Client: The surface this nanobody covers is a patch of strands and short helical stretches on a DUF427 domain-containing protein.

The target sequence is: MPRVMLNGTVLAQSDKTVVVEGNHYFPPSSVDKSLLSESKTHTVCPWKGTASYYNATVGKNEVNDIAWFYPHPSDKAKNIQDYVAFYKNKVEID

The starting nanobody is: QVQLVESGGGVVQPGRSLRLSCAASGFSLSDYGMGWYRQAPGKQRELVARIGGILGFTFYADSVKGRFTISRDNSKNTMYLQMNSLKPEDTAVYYCAAKNAYKPRKGYDYWGQGTQVTVSS

In silico complex, binder last:
Amino acid sequence: MPRVMLNGTVLAQSDKTVVVEGNHYFPPSSVDKSLLSESKTHTVCPWKGTASYYNATVGKNEVNDIAWFYPHPSDKAKNIQDYVAFYKNKVEID
Amino acid sequence: QVQLVESGGGVVQPGRSLRLSCAASGFSLSDYGMGWYRQAPGKQRELVARIGGILGFTFYADSVKGRFTISRDNSKNTMYLQMNSLKPEDTAVYYCAAKNAYKPRKGYDYWGQGTQVTVSS
């Protein structure tokens, strides 16, 4: 069961992730957004659409652009709408 | 209408225990991540413990790990902090805080007013 941690704190855990291009996309209901805030960062994927980003804060630790999601994905990526993926170099994923 | 009310603070001797309560009204705790913070004189407010609103995982600061336990009782809409083996350095005002588990915003949505814990001989 994929689990995402930041400094011992679990940010997301689910056995219902979708893997796209080697990244686990977590259902929105499996992500603790009380640890997250909106980032100003947006990027464009030609086939998925525009990604929005989250920052994380746990105690004194702030990690910018720790995760991304597609609120308005292209048709080919609609199965991961609002699913949250995390940068592997910014978190621990089991 | 929405309130977090802490209780259970007091003056205790080192090595004793206290249980803090944080009662919520006007909203359901089950939709919120909750935390206990403390602020000692001359220090910055620091996170002591958190409990997640969706997954229920707990987090503890290193200084309290093994001594403090965060929990909640959704039927009473109340969060708790069991503080065992209290030390003088645990002396502080303790605050509870709540943040919606589904809305990624900076900061907490609600804070209590605080309860004083004093550990001294």

How do they meet?

Consultant: Numbering each chain sequentially, without an antibody scheme, the binder's CDR3 residues A101, R105 and P104 form backbone hydrogen bonds with target K33, L36 and E38. CDR2 covers target V10, A12, Q13, S34 and L35. All structures and binding outcomes here are predictions, with no measurements behind them.

Client: Call the best design so far the baseline. Can a design with G53Q and P104N out-bind it?

Consultant: No, it is predicted to fall far short. Binder G53 grazes target D32, while P104 rests against target K33, L36, S37 and Y54. The variant has no reliable pose, and neither mutation can be blamed alone.

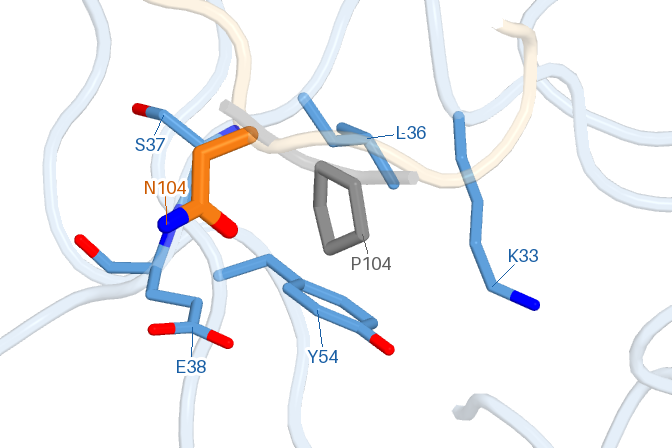
P104N overlaid on the earlier pose, with the old side chain gray, the new one orange, and target K33, L36, S37, E38 and Y54 blue. Dashes in these pictures mark polar contacts in a single prediction; the text follows the consensus of the predictions, so the two can differ.

Client: Is the P104Y design a stronger or weaker binder than the baseline?

Consultant: Weaker, by prediction. Proline's packing and its backbone bond to target E38 give way to an uncertain placement. Tyrosine may be too bulky here.

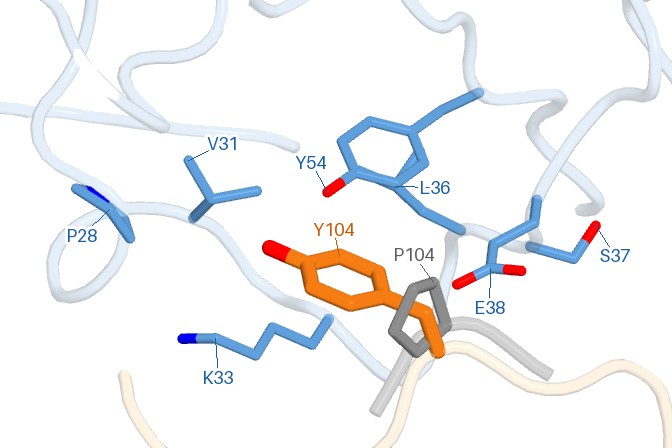
P104Y with target K33, L36, S37, E38 and Y54.

Client: Is G33P, in CDR1, harmful or helpful?

Consultant: Harmful, the predictions suggest. Glycine just brushes target S34, and with proline no dependable pose emerges. Its ring may restrict the backbone unfavorably.

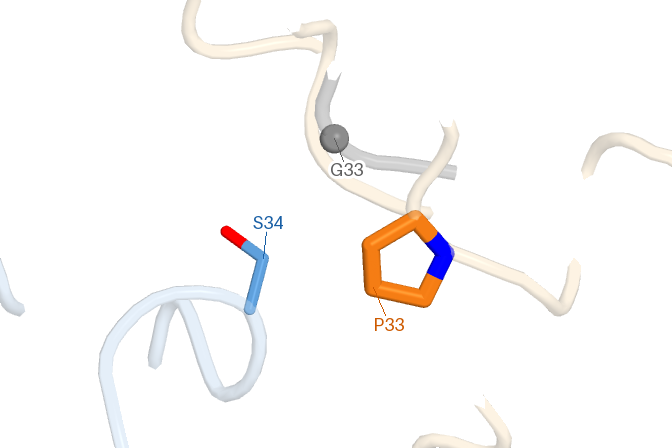
G33P beside target S34.

Client: Can G53A, in CDR2, out-bind the baseline?

Consultant: No, it is a predicted tie, so glycine stays. Either residue only skims target D32, and the added methyl seems to make little difference.

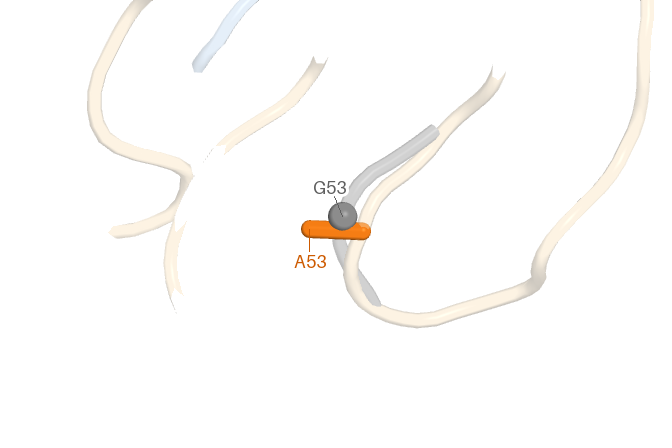
G53A, with no target residue near enough to draw.

Client: Is the P104A design stronger or weaker?

Consultant: Stronger, as computed, and it becomes the baseline. Alanine gives up contact with target K33 but keeps the packing against L36, S37 and Y54 and the backbone bond to E38. A small residue without proline's ring may let CDR3 settle more easily along this strand.

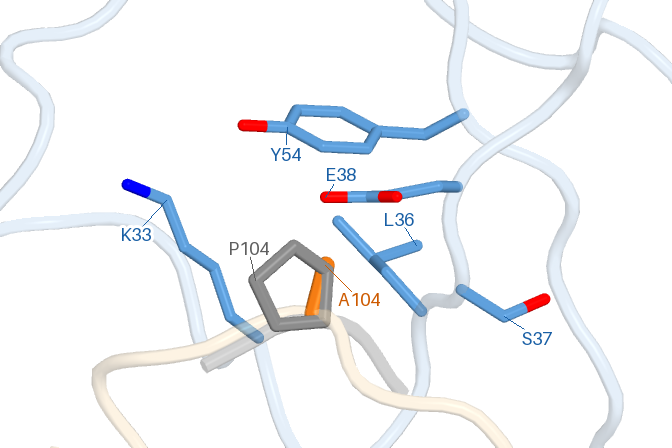
P104A with target K33, L36, S37, E38 and Y54.

Client: Does G33K harm or help?

Consultant: It does great harm to predicted binding. Glycine sits just within reach of target S34, whereas the lysine design cannot be placed with confidence. There is probably no room for a long, charged side chain.

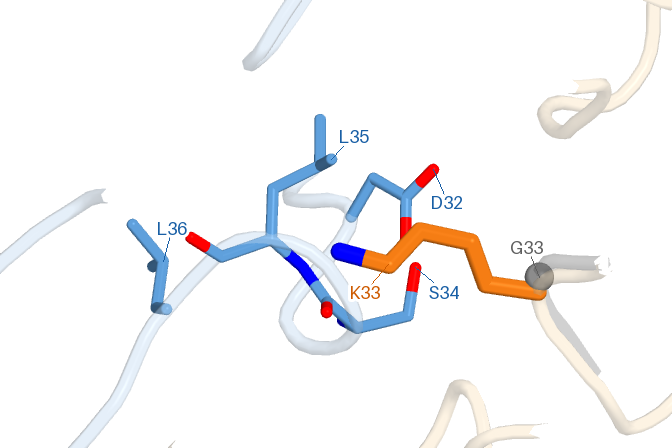
G33K overlaid on the earlier pose, near target D32, S34, L35 and L36.

Client: Can F57S, in CDR2, out-bind the baseline?

Consultant: Yes, it is predicted to, and it is carried forward with P104A. Phenylalanine lies against target V10 and Q13. Serine still touches V10 and hydrogen-bonds to its backbone, suggesting that a small polar group suits this strand better than a ring. Binder F59 also takes over from framework L47 against target G59.

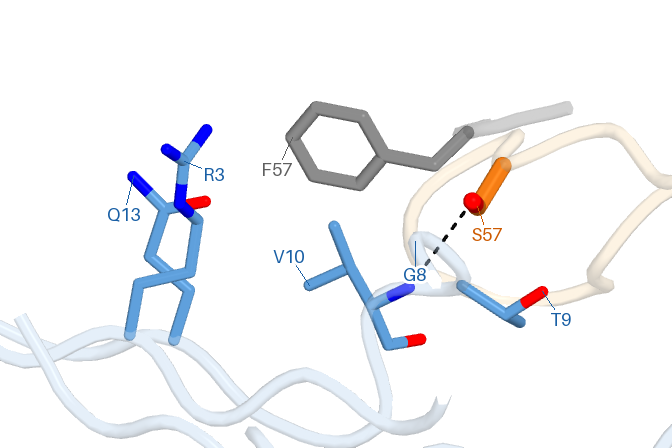
F57S with target G8, T9, V10 and Q13.

Client: Does A101V, in CDR3, make a stronger or weaker binder?

Consultant: Weaker, in the model. Valine keeps alanine's backbone bond with target K33 and adds packing against D32, so the contacts do not explain the decline.

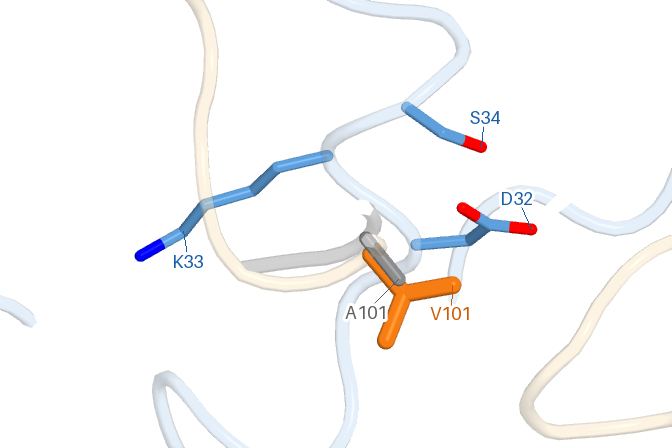
A101V with target D32, K33 and S34.

Client: Is S57Q harmful or helpful?

Consultant: Apparently harmful to predicted binding. Glutamine retains the bond to the backbone of target V10 and adds one to D32, but no longer packs against V10, and binder L55 loses target Q13. The longer side chain may shift CDR2, costing more than the new bond repays.

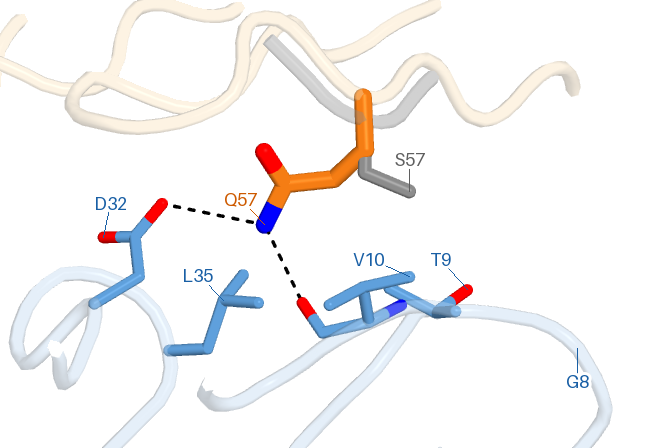
S57Q with target T9, V10, D32 and L35.

Client: Can the A101G design beat the baseline?

Consultant: No, they tie in the predictions, and alanine stays. The backbone bond to target K33 survives, as it needs no side chain. Binder I54 gains a backbone hydrogen bond to target D32 and binder L55 packs there too, with no evident net benefit.

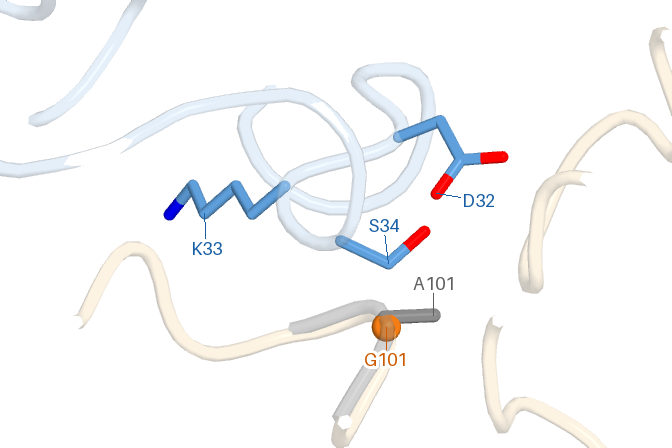
A101G with target D32, K33 and S34.

Client: Is a design with I54V and S57R, both in CDR2, stronger or weaker?

Consultant: Far weaker, as modelled. In the baseline, binder I54 leans on target D32 and binder S57 bonds to target V10; the variant has no trustworthy pose. Arginine may overfill serine's place, but its effect cannot be separated from valine's.

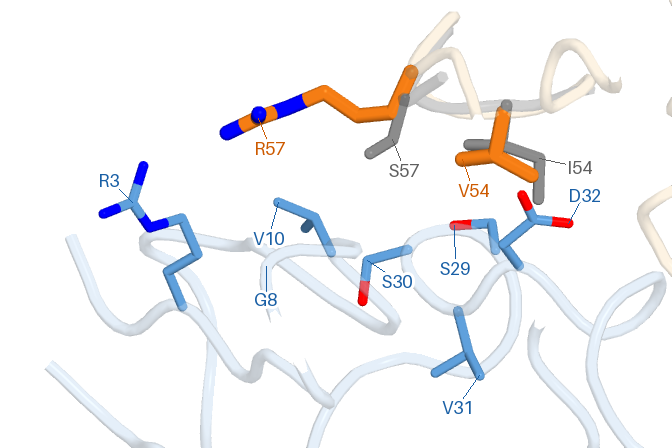
I54V and S57R with target V10, S29, S30, V31 and D32.

Client: Is G33L harmful or helpful?

Consultant: Very harmful, by prediction. Leucine presses on target S34, which glycine hardly reaches. Binder K99 loses its bond to the backbone of target L36, while binder R105 gains one there. Since proline and lysine also fare poorly, this position probably needs to stay tiny.

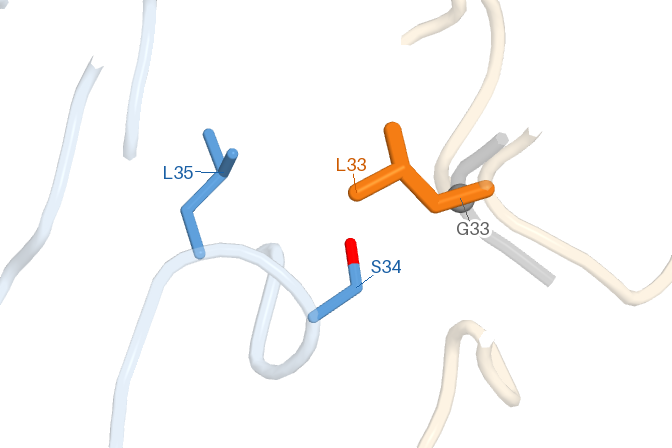
G33L with target S34 and L35.

Client: Can L55G in CDR2, together with A101Q, out-bind the baseline?

Consultant: No, it is expected to fall far short. Leucine covers target V10, A12 and Q13, while glycine holds no lasting contact. Glutamine keeps the backbone bond with target K33, and binder I54 picks up target S30 and V31. Lost packing, a looser CDR2 or bulk at binder position 101 could each contribute.

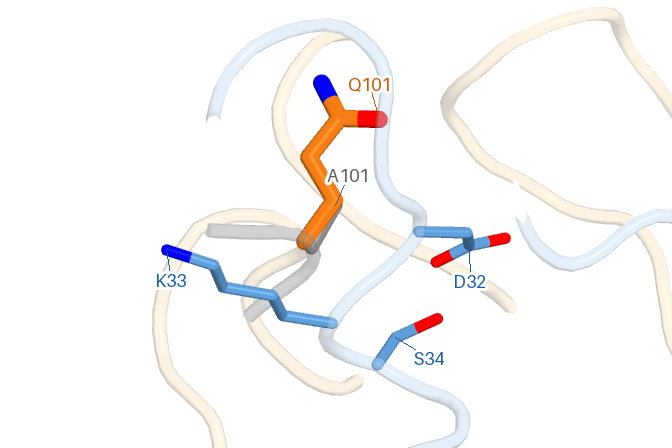
A101Q with target D32, K33 and S34.

Client: Is the A104V design stronger or weaker?

Consultant: Weaker, the predictions say. Valine adds packing against target K33 and E38 but loses alanine's backbone bond with E38. Its branched side chain may hold the backbones apart, consistent with alanine faring best among the residues tried here.

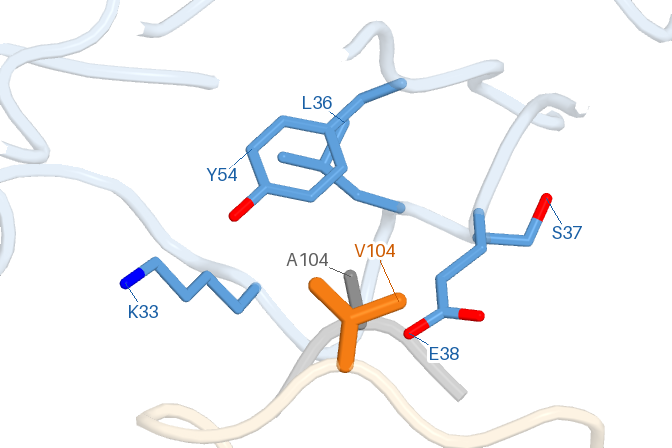
A104V with target K33, L36, S37, E38 and Y54.

Client: Is L55N with K106H, in CDR3, harmful or helpful?

Consultant: Helpful, as computed, and both join the baseline. Asparagine keeps leucine's contact with target V10 but lets go of A12 and Q13. Where lysine only grazes target S37 and E38, histidine nestles against S37 and hydrogen-bonds to the E38 backbone. Binder I54 also gains target S30. A firmer hold on the strand is plausible, but neither mutation is tested alone.

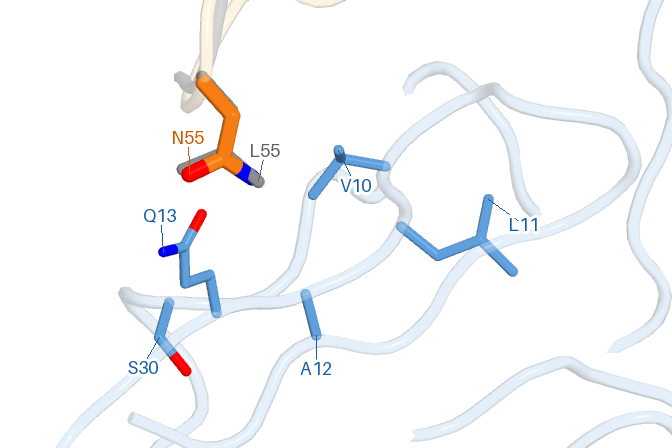
L55N with target V10, L11, A12, Q13 and S30.

Client: Can F59S, in CDR2, out-bind that baseline?

Consultant: No, its predicted binding is far poorer. Phenylalanine lies over target V58 and G59, whereas serine scarcely reaches T9 and V58. The ring probably supplies a broad nonpolar face that serine cannot replace, although the same swap helps at binder position 57.

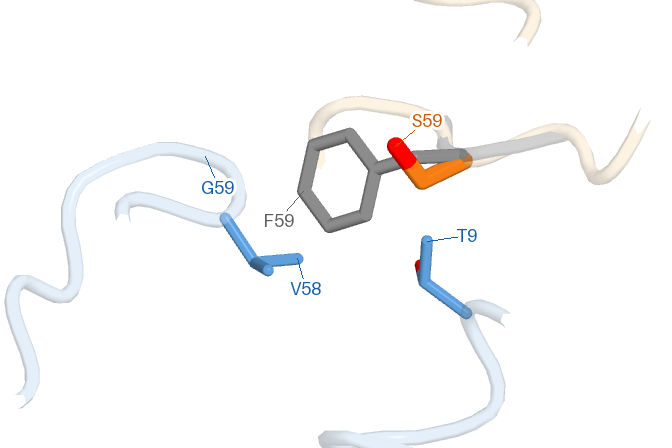
F59S with target T9, V58 and G59.

Client: Is the I54N design stronger or weaker?

Consultant: Much weaker, in the model. Isoleucine sits against target S30 and D32. Asparagine keeps D32 and bonds to the backbone of target V31, but loses S30. Nonpolar packing may be worth more here than a hydrogen bond, for which an amide must first shed water.

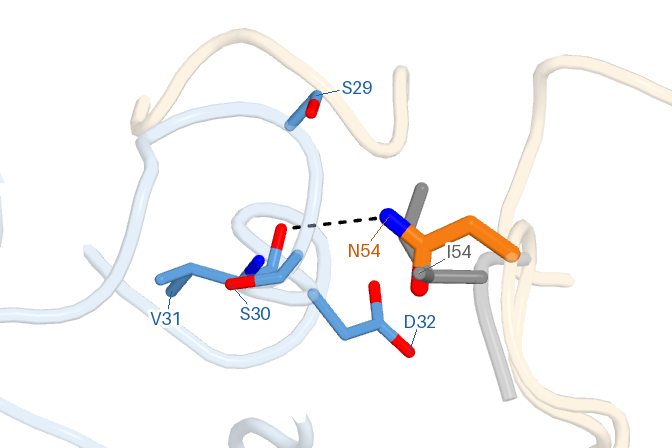
I54N with target S29, S30, V31 and D32.

Client: Does K99N, in CDR3, harm or help?

Consultant: It harms predicted binding severely. Lysine lies along target S34 and bonds to the backbone of L36. Asparagine still touches S34 but bonds to that residue's backbone instead. Binder R105 gains a backbone bond with target L36, while binder A104 loses its own with target E38. Lysine's reach may help keep CDR3 aligned.

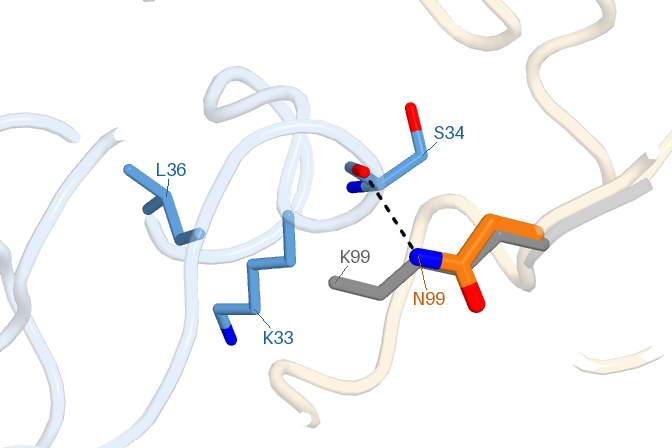
K99N with target K33, S34 and L36.

Client: Which design is best overall?

Consultant: The one carrying L55N, F57S, P104A and K106H. It is predicted to bind far better than the start, and its interface is modelled with confidence.

Its sequence is: QVQLVESGGGVVQPGRSLRLSCAASGFSLSDYGMGWYRQAPGKQRELVARIGGINGSTFYADSVKGRFTISRDNSKNTMYLQMNSLKPEDTAVYYCAAKNAYKARHGYDYWGQGTQVTVSS

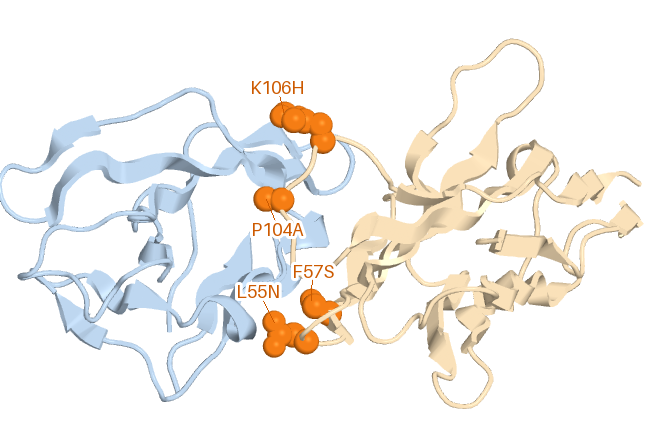
The whole final complex, with the target pale blue, the binder pale orange and side chains that differ from the start as orange spheres.

Client: So what does this target want from a binder?

Consultant: The predictions favor a CDR3 that hydrogen-bonds to the target's backbone at K33, L36 and E38. On the binder, that means a long lysine at 99, alanine or glycine at 101, and alanine at 104. Histidine at 106 is favored together with asparagine at 55.

In CDR2, they favor a small polar serine at 57 against target V10, nonpolar isoleucine at 54 over target S30 and D32, and aromatic phenylalanine at 59 over target V58 and G59. Binder R50 holds target S34 and L35 but is never varied, and binder position 53 accepts glycine or alanine.

They disfavor replacing binder G33 with proline or a large residue, adding bulk at 57, 101 or 104, and putting small polar residues at 54 or 59. Extra contacts alone are a poor guide: the favored designs keep their nonpolar packing and stay small where the backbones meet.